# Reshaping a nanobody against a bacterial peptidase A2 protein

Our starting design is a nanobody that rests its CDR2 and CDR3 loops against a bacterial peptidase A2 domain-containing protein. Every structure here is computed, and every binding verdict is a prediction from a modeled interface, not a measurement.

Target: MGTFFQTIEIAASLSGPFEAIEVLVDTGASYTWIPSPALSRLDTVPLFREQFILADGSIIEREATQIVVRLKDRSLFTICIYGDEGSMPLLGAVTLEEFGLGVDPINKRLIRVPLYLV

Starting nanobody: DVQLVESGGGLVHPGGSLRLSCAASGRTSSIFARGWFRQAPGKDREFVAAISLNSGSTYYADSVQGRFTISRDNDKNSVYLQMNSLKPEDTAVYYCAAKRDYFLKLGVEEFDYWGRGTQVTVSS

Co-folded model of the target and the binder:
């Protein structure tokens, strides 16, 4: 489950246009999820399909794309899943790692975390 | 398929207070944000305040910041606008509004549903 809401900006390309959206920070989700109507408004194009195994063992399939996320003075491409209409926008663990960010659960904020070389 | 009904408007002296209410009914489950706009005679409808139903974050026009407070009661499908320190320039018809769009743009064109409005008159 998510821990707090974070405002991010998203776009289909590095040149924008960017739109601000509230996302639930959810390290339990691998990929970032944005409701399909919001992605359609940005004119994103599906690039591939991804399968997900639900808790009951059933499999769902969703379209996926790349979007640009602008956050903490960086703009980076990240994988984004087309979520159902009315679903909660989620900022996933892959996006956080790409930005070098972790979660401070006490203060409910994103913090910079250096990665160890292995 | 969403109906919005405002109440609580009226006549007050400068410096007074009013509390507006907006009840929503119909298909409200996918509403992202609720807000208040106002329109003075001969002027365009302008943003006053909004609240995100997901995060609870509040947003205010500069002209009302610190004097007005938007709040919500999700169990009653209602939002409220507490208006304090009222000025004659706050005189307008106040409209409740709702949007399904996920983005934080809060202009008039971004809201999908509108109430009929309630008159607020501040006169010295």
């Amino acid at each position: 489950m998510g821990t707090f809401f974070q405002t991010i900006e998203i776009a289909a390309s590095l040149s924008g246009p960017f739109e601000a959206i509230e996302v639930l920070v959810d390290t339990g989700a691998s990929y970032t999820w944005i409701p399909s109507p919001a992605l359609s408004r940005l004119d994103t194009v599906p690039l591939f399909r991804e399968q997900f195994i639900l808790a009951d063992g059933s499999i769902i399939e969703r379209e996926a794309t790349q979007i640009v996320v602008r956050l903490k003075d960086r703009s980076l491409f990240t994988i984004c899943i087309y979520g159902d209409e009315g679903s909660m926008p989620l900022l996933g663990a892959v996006t956080l790692e790409e930005f070098g960010l972790g979660v401070d659960p006490i203060n409910k904020r994103l913090i910079r975390v250096p990665l160890y070389l292995v | 398929d969403v109906q919005l009904v405002e109440s609580g408007g009226g006549l007050v002296h400068p410096g007074g207070s009013l509390r507006l209410s907006c009840a929503a009914s119909g298909r409200t489950s996918s509403i992202f944000a609720r807000g208040w706009f106002r329109q003075a005679p001969g002027k365009d409808r302008e943003f006053v305040a909004a609240i995100s139903l997901n995060s609870g974050s509040t947003y205010y026009a500069d002209s009302v910041q610190g004097r007005f407070t938007i709040s919500r009661d999700n169990d009653k499908n209602s939002v409220y606008l507490q208006m304090n320190s009222l000025k004659p320039e706050d005189t307008a018809v106040y409209y409740c509004a709702a949007k399904r769009d996920y983005f934080l743009k809060l202009g008039v064109e971004e809201f999908d549903y509108w109430g009929r409005g309630t008159q607020v008159t501040v006169s010295s």

Numbering runs sequentially along each chain, rather than by an antibody scheme, and edits are always to the binder.

In CDR3, Phe103 nestles among the target's Ile10, Glu19, Ile21, Ala38, Arg41 and Leu42, while Leu104 hydrogen-bonds backbone to backbone with target Ala20. The binder's Asp101 and Glu110 form salt bridges with target Arg41, and its Lys105 with target Glu19. In CDR2, Ser52, Ser55 and Tyr59 hydrogen-bond to target Glu22.

## Step 1

Q: Does p.Phe32Ser/p.Ser52Asp/p.Leu104Val compromise recognition of the target?

A: Yes, predicted recognition suffers badly, and no reliable pose emerges. Binder Ser52 donated a hydrogen bond to target Glu22, which aspartate may repel instead. Valine also shortens the side chain lying against target Thr7, Ala20 and Glu22. The edits could share the blame.

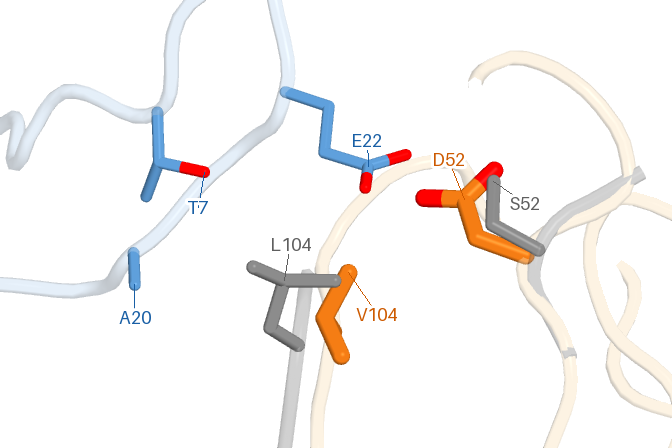
p.Leu104Val and p.Ser52Asp overlaid on the earlier pose near target Thr7, Ala20 and Glu22, with old side chains gray, new ones orange and target residues blue. These views use one predicted model apiece and draw its polar contacts as dashes; the description keeps to bonds found in a majority of the models.

## Step 2

Q: If we swap in p.Asn54Leu, does the binder hold on any differently?

A: Yes, it is predicted to hold on better. In CDR2, asparagine touched the target's Phe5 and Met88; leucine keeps both and reaches Pro89. A nonpolar side chain probably suits this greasy patch better than an amide. The edit carries forward.

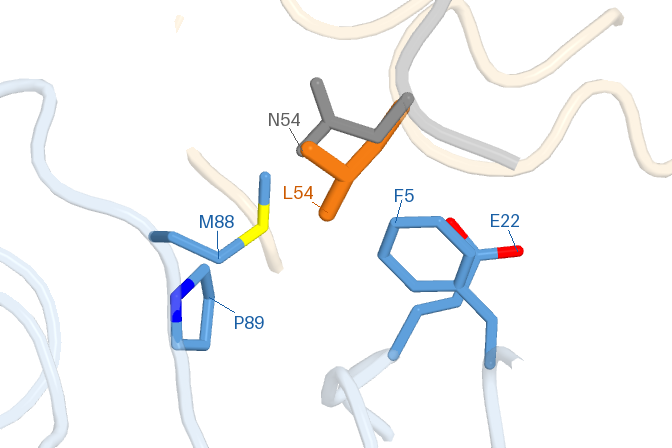
p.Asn54Leu beside target Phe5, Met88 and Pro89.

## Step 3

Q: Would p.Ser55Tyr/p.Tyr59Ile/p.Phe103Tyr outcompete the best design so far?

A: No, it is predicted to lose heavily, with no trustworthy pose. Binder Ser55 and Tyr59 both hydrogen-bonded to target Glu22; isoleucine cannot, and tyrosine at 55 may be too bulky. Tyr103 would also bring a hydroxyl into a largely nonpolar pocket.

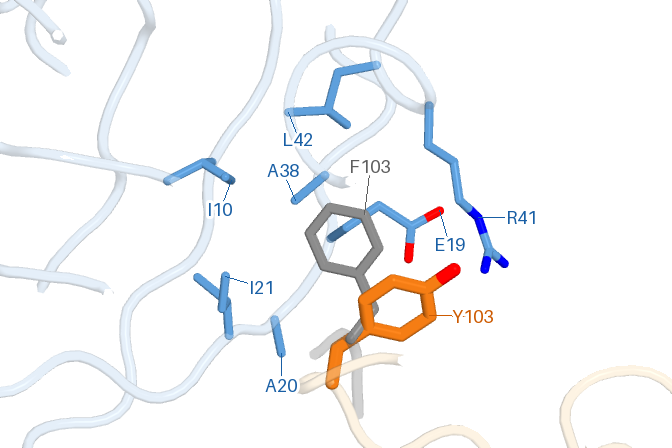
p.Phe103Tyr overlaid on the earlier pose among target Ile10, Ile21, Ala38 and Leu42.

## Step 4

Q: Does p.Tyr102Phe weaken recognition?

A: Yes, in the model it does. In the best design so far, this CDR3 tyrosine leans on target Pro35. Phenylalanine adds the target's Ile21, Ala38 and Pro89, yet fares worse, so the contacts don't explain the result.

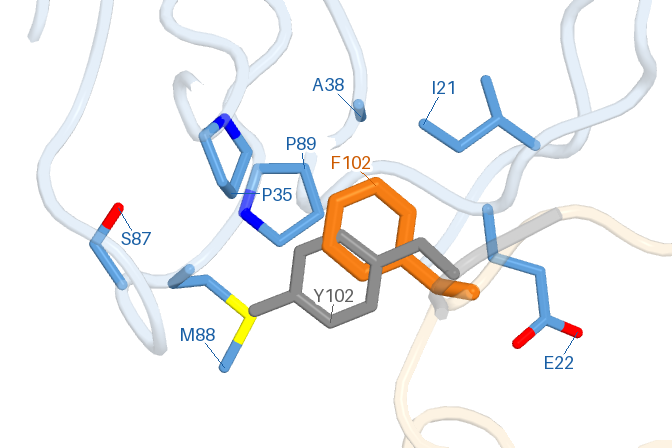
p.Tyr102Phe near target Ile21, Pro35, Ala38 and Pro89.

## Step 5

Q: With p.Leu54Thr swapped in, does the grip change?

A: Yes, the predicted grip loosens. Threonine keeps target Phe5 and Met88 but gives up Pro89, just the contact leucine had gained. Being shorter and more polar, it probably covers the patch less well.

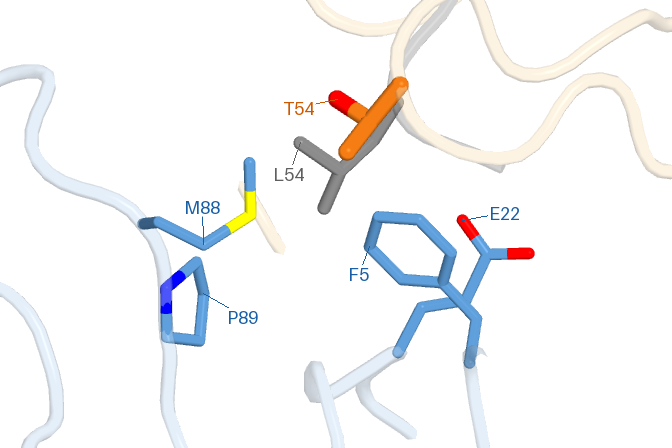
p.Leu54Thr beside target Phe5, Met88 and Pro89.

## Step 6

Q: Would p.Ser52Tyr/p.Ser57Gly/p.Asp101Glu/p.Lys105Arg beat the best design so far?

A: No, it would plausibly lose. The binder's Glu101 and Arg105 preserve the salt bridges to target Arg41 and Glu19, but Tyr52 drops serine's hydrogen bond to target Glu22. Elsewhere, binder Leu54 slips off target Phe5 and Pro89, and binder Glu110 loses its salt bridge, suggesting a shifted fit.

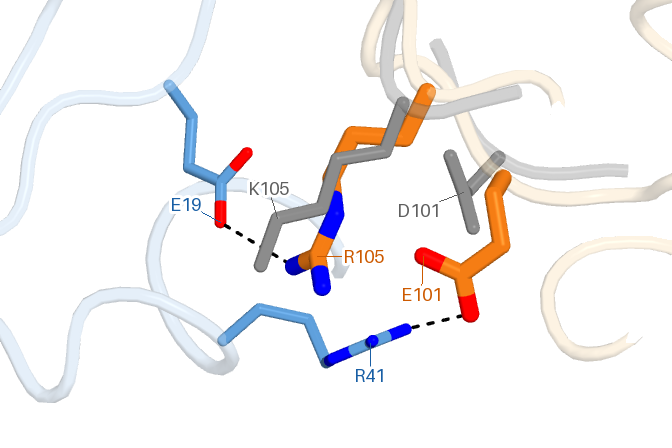
p.Lys105Arg and p.Asp101Glu with target Glu19 and Arg41.

## Step 7

Q: Does p.Arg100Lys compromise recognition?

A: No, predicted recognition is about the same. Both side chains are positive, and neither makes lasting contact with the target from this CDR3 position. We keep arginine.

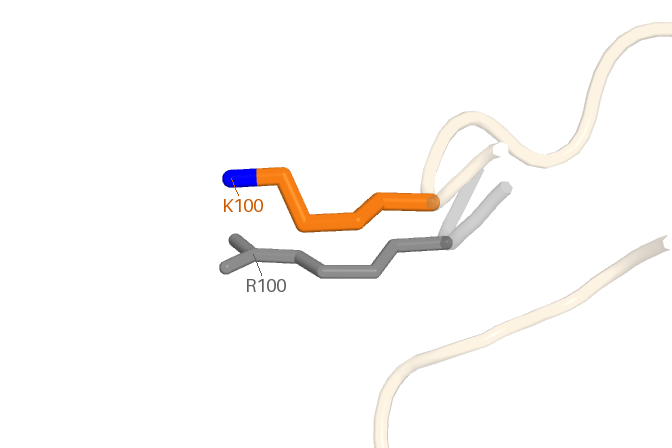
p.Arg100Lys, with no target residue close enough to draw.

## Step 8

Q: If we swap in p.Phe32Tyr/p.Arg100Lys/p.Asp101Glu/p.Tyr102Val, does the binder hold on differently?

A: Yes, its modeled hold improves. In CDR1, Phe32 made no steady contact, whereas Tyr32 hydrogen-bonds to the backbone of target Gly86 and Ser87. Binder Lys100 now forms a salt bridge with target Glu85, and the longer Glu101 lies against target Arg41 while keeping that charge pair. Compact Val102 trades target Pro35 for Ile21 and Pro89.

Lys100 made little difference alone, so its new pairing probably depends on the other edits. None can claim sole credit, and all four carry forward.

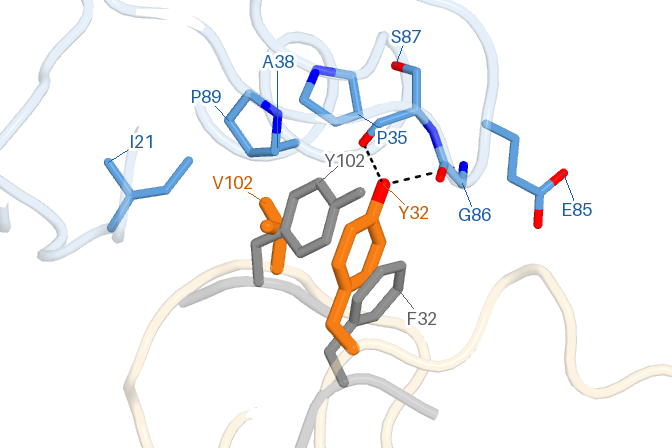
p.Tyr102Val and p.Phe32Tyr near target Ile21, Gly86, Ser87 and Pro89.

## Step 9

Q: Would p.Ser30His/p.Leu54Arg/p.Leu104Phe/p.Glu110Lys outcompete the best design so far?

A: No, it is expected to fall far behind, and no dependable pose is found. Binder Lys110 puts a positive charge where glutamate paired with target Arg41, and Arg54 brings one to the greasy patch. Phe104 may also crowd the backbone pairing with target Ala20.

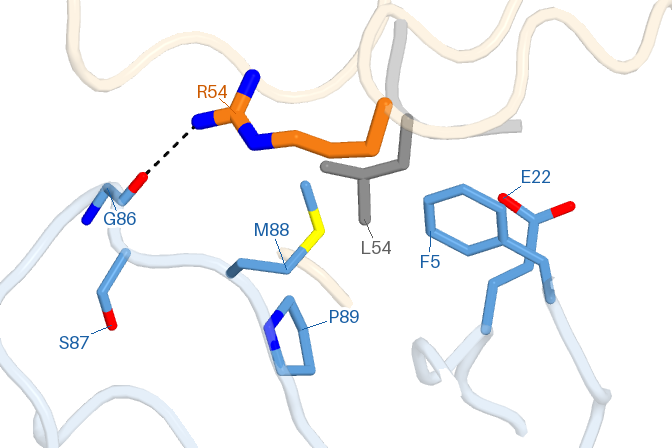
p.Leu54Arg near target Phe5, Met88 and Pro89.

## Step 10

Q: Does p.Glu101Leu/p.Lys105His/p.Glu110Val impair recognition?

A: Yes, computed recognition declines. The original CDR3 residues formed salt bridges with target Arg41 and Glu19, which their replacements only graze. Losing that charge complementarity is the likely cost, though the shares can't be separated.

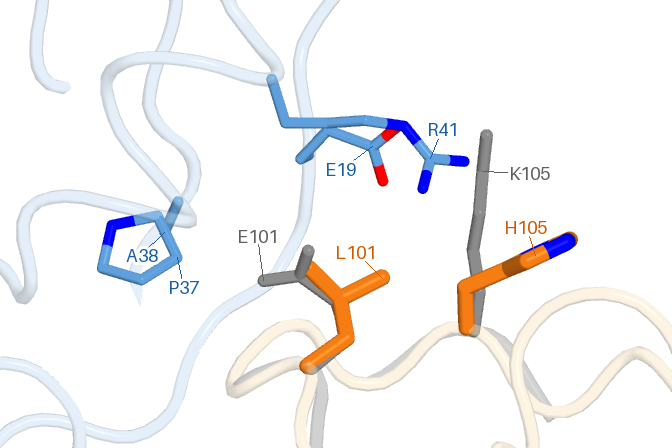
p.Lys105His and p.Glu101Leu near target Glu19 and Arg41.

## Step 11

Q: Does swapping in p.Tyr32Phe/p.Leu54Asn/p.Val102Tyr/p.Lys105Ser alter the hold?

A: Yes, the predicted hold weakens sharply, leaving no credible pose. Binder positions 32, 54 and 102 revert to their starting residues, undoing edits from both earlier gains. Ser105 also lacks the charge that paired with target Glu19, and these losses may compound.

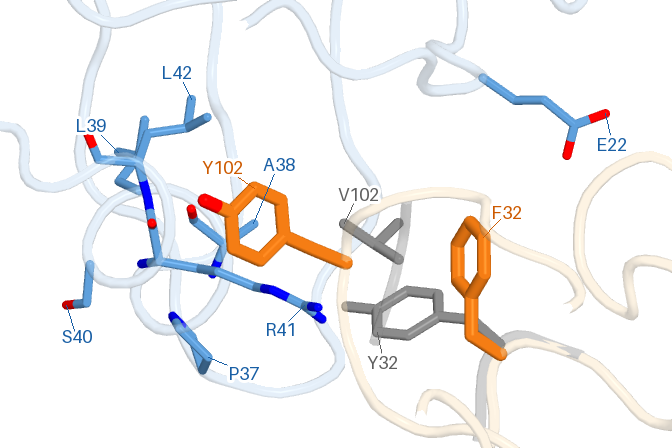
p.Val102Tyr and p.Tyr32Phe overlaid on the earlier pose near target Glu22, Pro37, Ala38 and Arg41.

## Step 12

Q: Would p.Arg34Met/p.Leu54Phe/p.Leu106Trp win against the best design so far?

A: Yes, plausibly it would. Binder Phe54 keeps target Met88 and Pro89 and exchanges Phe5 for Ser87, its ring lying against that loop. Binder Glu101 gains target Ala38, although Tyr32 loses its backbone hydrogen bonds. Binder positions 34 and 106 make no steady contact before or after, but could act indirectly, so the ring can't take all the credit. All three edits stay.

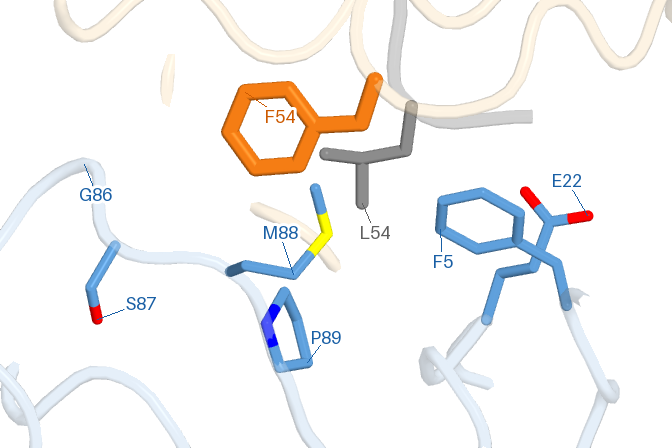
p.Leu54Phe with target Phe5, Ser87, Met88 and Pro89.

## Step 13

Q: Does p.Ser55Asp/p.Phe103Tyr/p.Leu104Ile compromise recognition?

A: Yes, severely, according to the prediction. Binder Asp55 replaces a hydrogen bond to target Glu22 with a nearby like charge, a probable source of repulsion. Tyr103 hydrogen-bonds to the backbone of target Ala38 but loses Leu42. Ile104 preserves the backbone pairing with target Ala20.

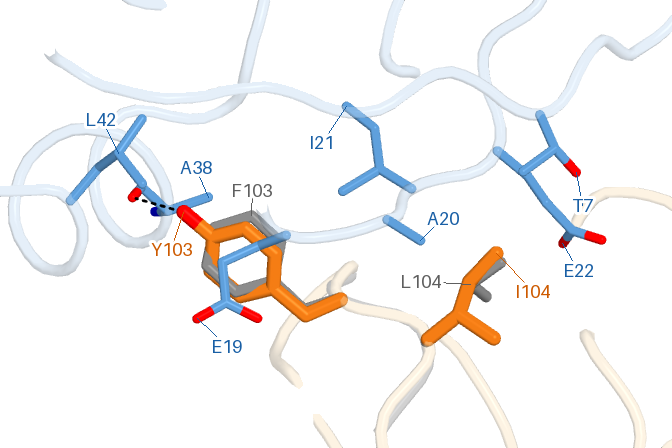
p.Phe103Tyr and p.Leu104Ile among target Ala20, Ile21, Ala38 and Leu42.

## Step 14

Q: If we swap in p.Ser55Thr/p.Val102Ile/p.Phe103Met/p.Glu110Ile, is the grip any different?

A: Yes, it is modeled as much weaker. Binder Thr55 still hydrogen-bonds to target Glu22, and Ile102 exchanges target Pro89 for Ala38. Met103 gains target Ile21 but loses Ile10 and Arg41, perhaps filling the pocket less well than a flat ring. Ile110 forfeits the salt bridge to target Arg41.

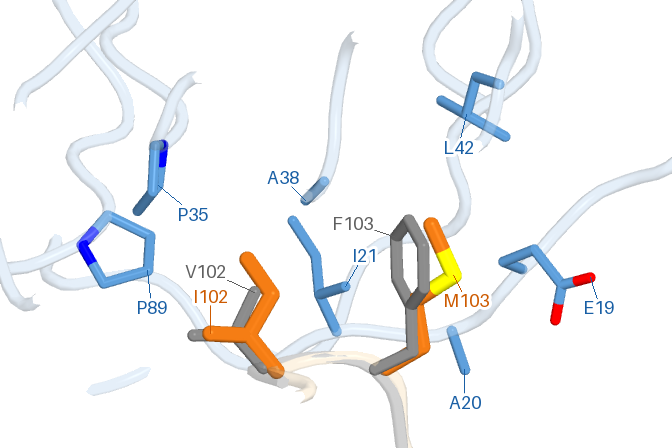
p.Phe103Met and p.Val102Ile among target Ile21, Pro35, Ala38 and Leu42.

## Step 15

Q: Would p.Ser55His/p.Ser57Val/p.Tyr59Phe/p.Leu104Tyr outcompete the best design so far?

A: No, it is predicted to lose by a wide margin, without a convincing pose. Both binder serines were hydrogen-bonding to target Glu22, and the edits strip the hydroxyls from positions 55, 57 and 59. Tyr104 may also be too large beside target Ala20 and Ile21.

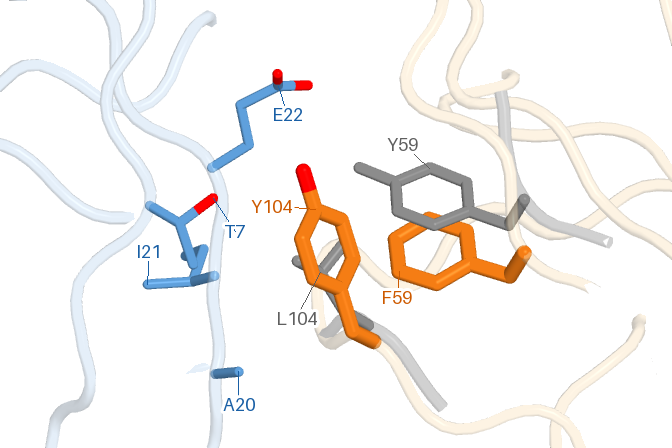
p.Leu104Tyr and p.Tyr59Phe near target Thr7, Ala20, Ile21 and Glu22.

## Step 16

Q: Does p.Tyr32Arg/p.Phe54Tyr/p.Val102Ile/p.Lys105Leu hurt recognition?

A: Yes, predicted recognition drops. Binder Arg32 gains a hydrogen bond to the backbone of target Ser87, but Tyr54 leaves target Ser87 and Pro89 for Phe5, and Ile102 trades target Pro35 for Ala38. Leu105 cannot pair with target Glu19, and binder Glu101 loses its salt bridge too. The lost charge pairs may outweigh the new bond.

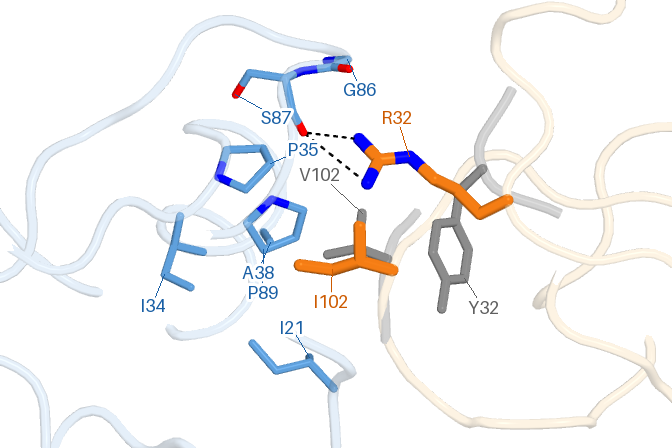
p.Val102Ile and p.Tyr32Arg near target Ile21, Pro35, Ala38 and Ser87.

## What this target wants

The overall best comes from step 12. It has a confidently modeled interface and is predicted to bind far better than the start, carrying p.Phe32Tyr/p.Arg34Met/p.Asn54Phe/p.Arg100Lys/p.Asp101Glu/p.Tyr102Val/p.Leu106Trp.

Final nanobody: DVQLVESGGGLVHPGGSLRLSCAASGRTSSIYAMGWFRQAPGKDREFVAAISLFSGSTYYADSVQGRFTISRDNDKNSVYLQMNSLKPEDTAVYYCAAKKEVFLKWGVEEFDYWGRGTQVTVSS

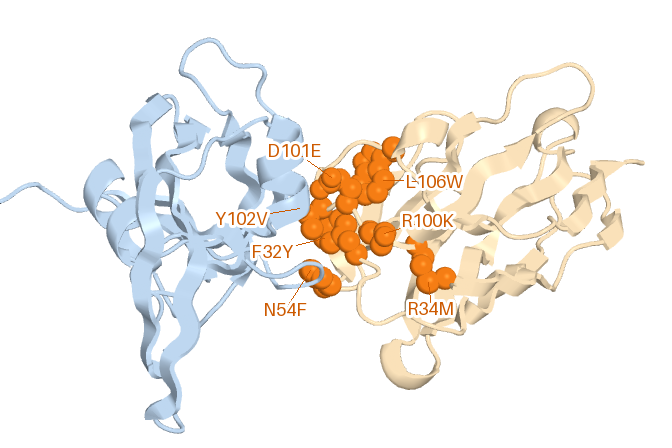
The final complex, with the target pale blue, the binder pale orange and side chains that differ from the start as orange spheres.

The predictions favor a nonpolar CDR3 center: compact Val102 against the target's Ile21, Pro35 and Pro89, Phe103 in the pocket between its strands and helix, and Leu104 pairing with its Ala20 backbone. Around that center they favor matched charges, with binder Glu101 and Glu110 facing target Arg41, Lys105 facing Glu19, and Lys100 facing Glu85.

In CDR2, they favor leucine or phenylalanine at 54, against target Met88 and Pro89, and small hydroxyl-bearing residues at 55 and 57, beside target Glu22.

They argue against a short polar residue at binder position 54, acids near target Glu22, removing the salt bridges, and replacing binder Phe103 or Leu104. Only the first was tested alone, so the other cautions are inferences from combined edits.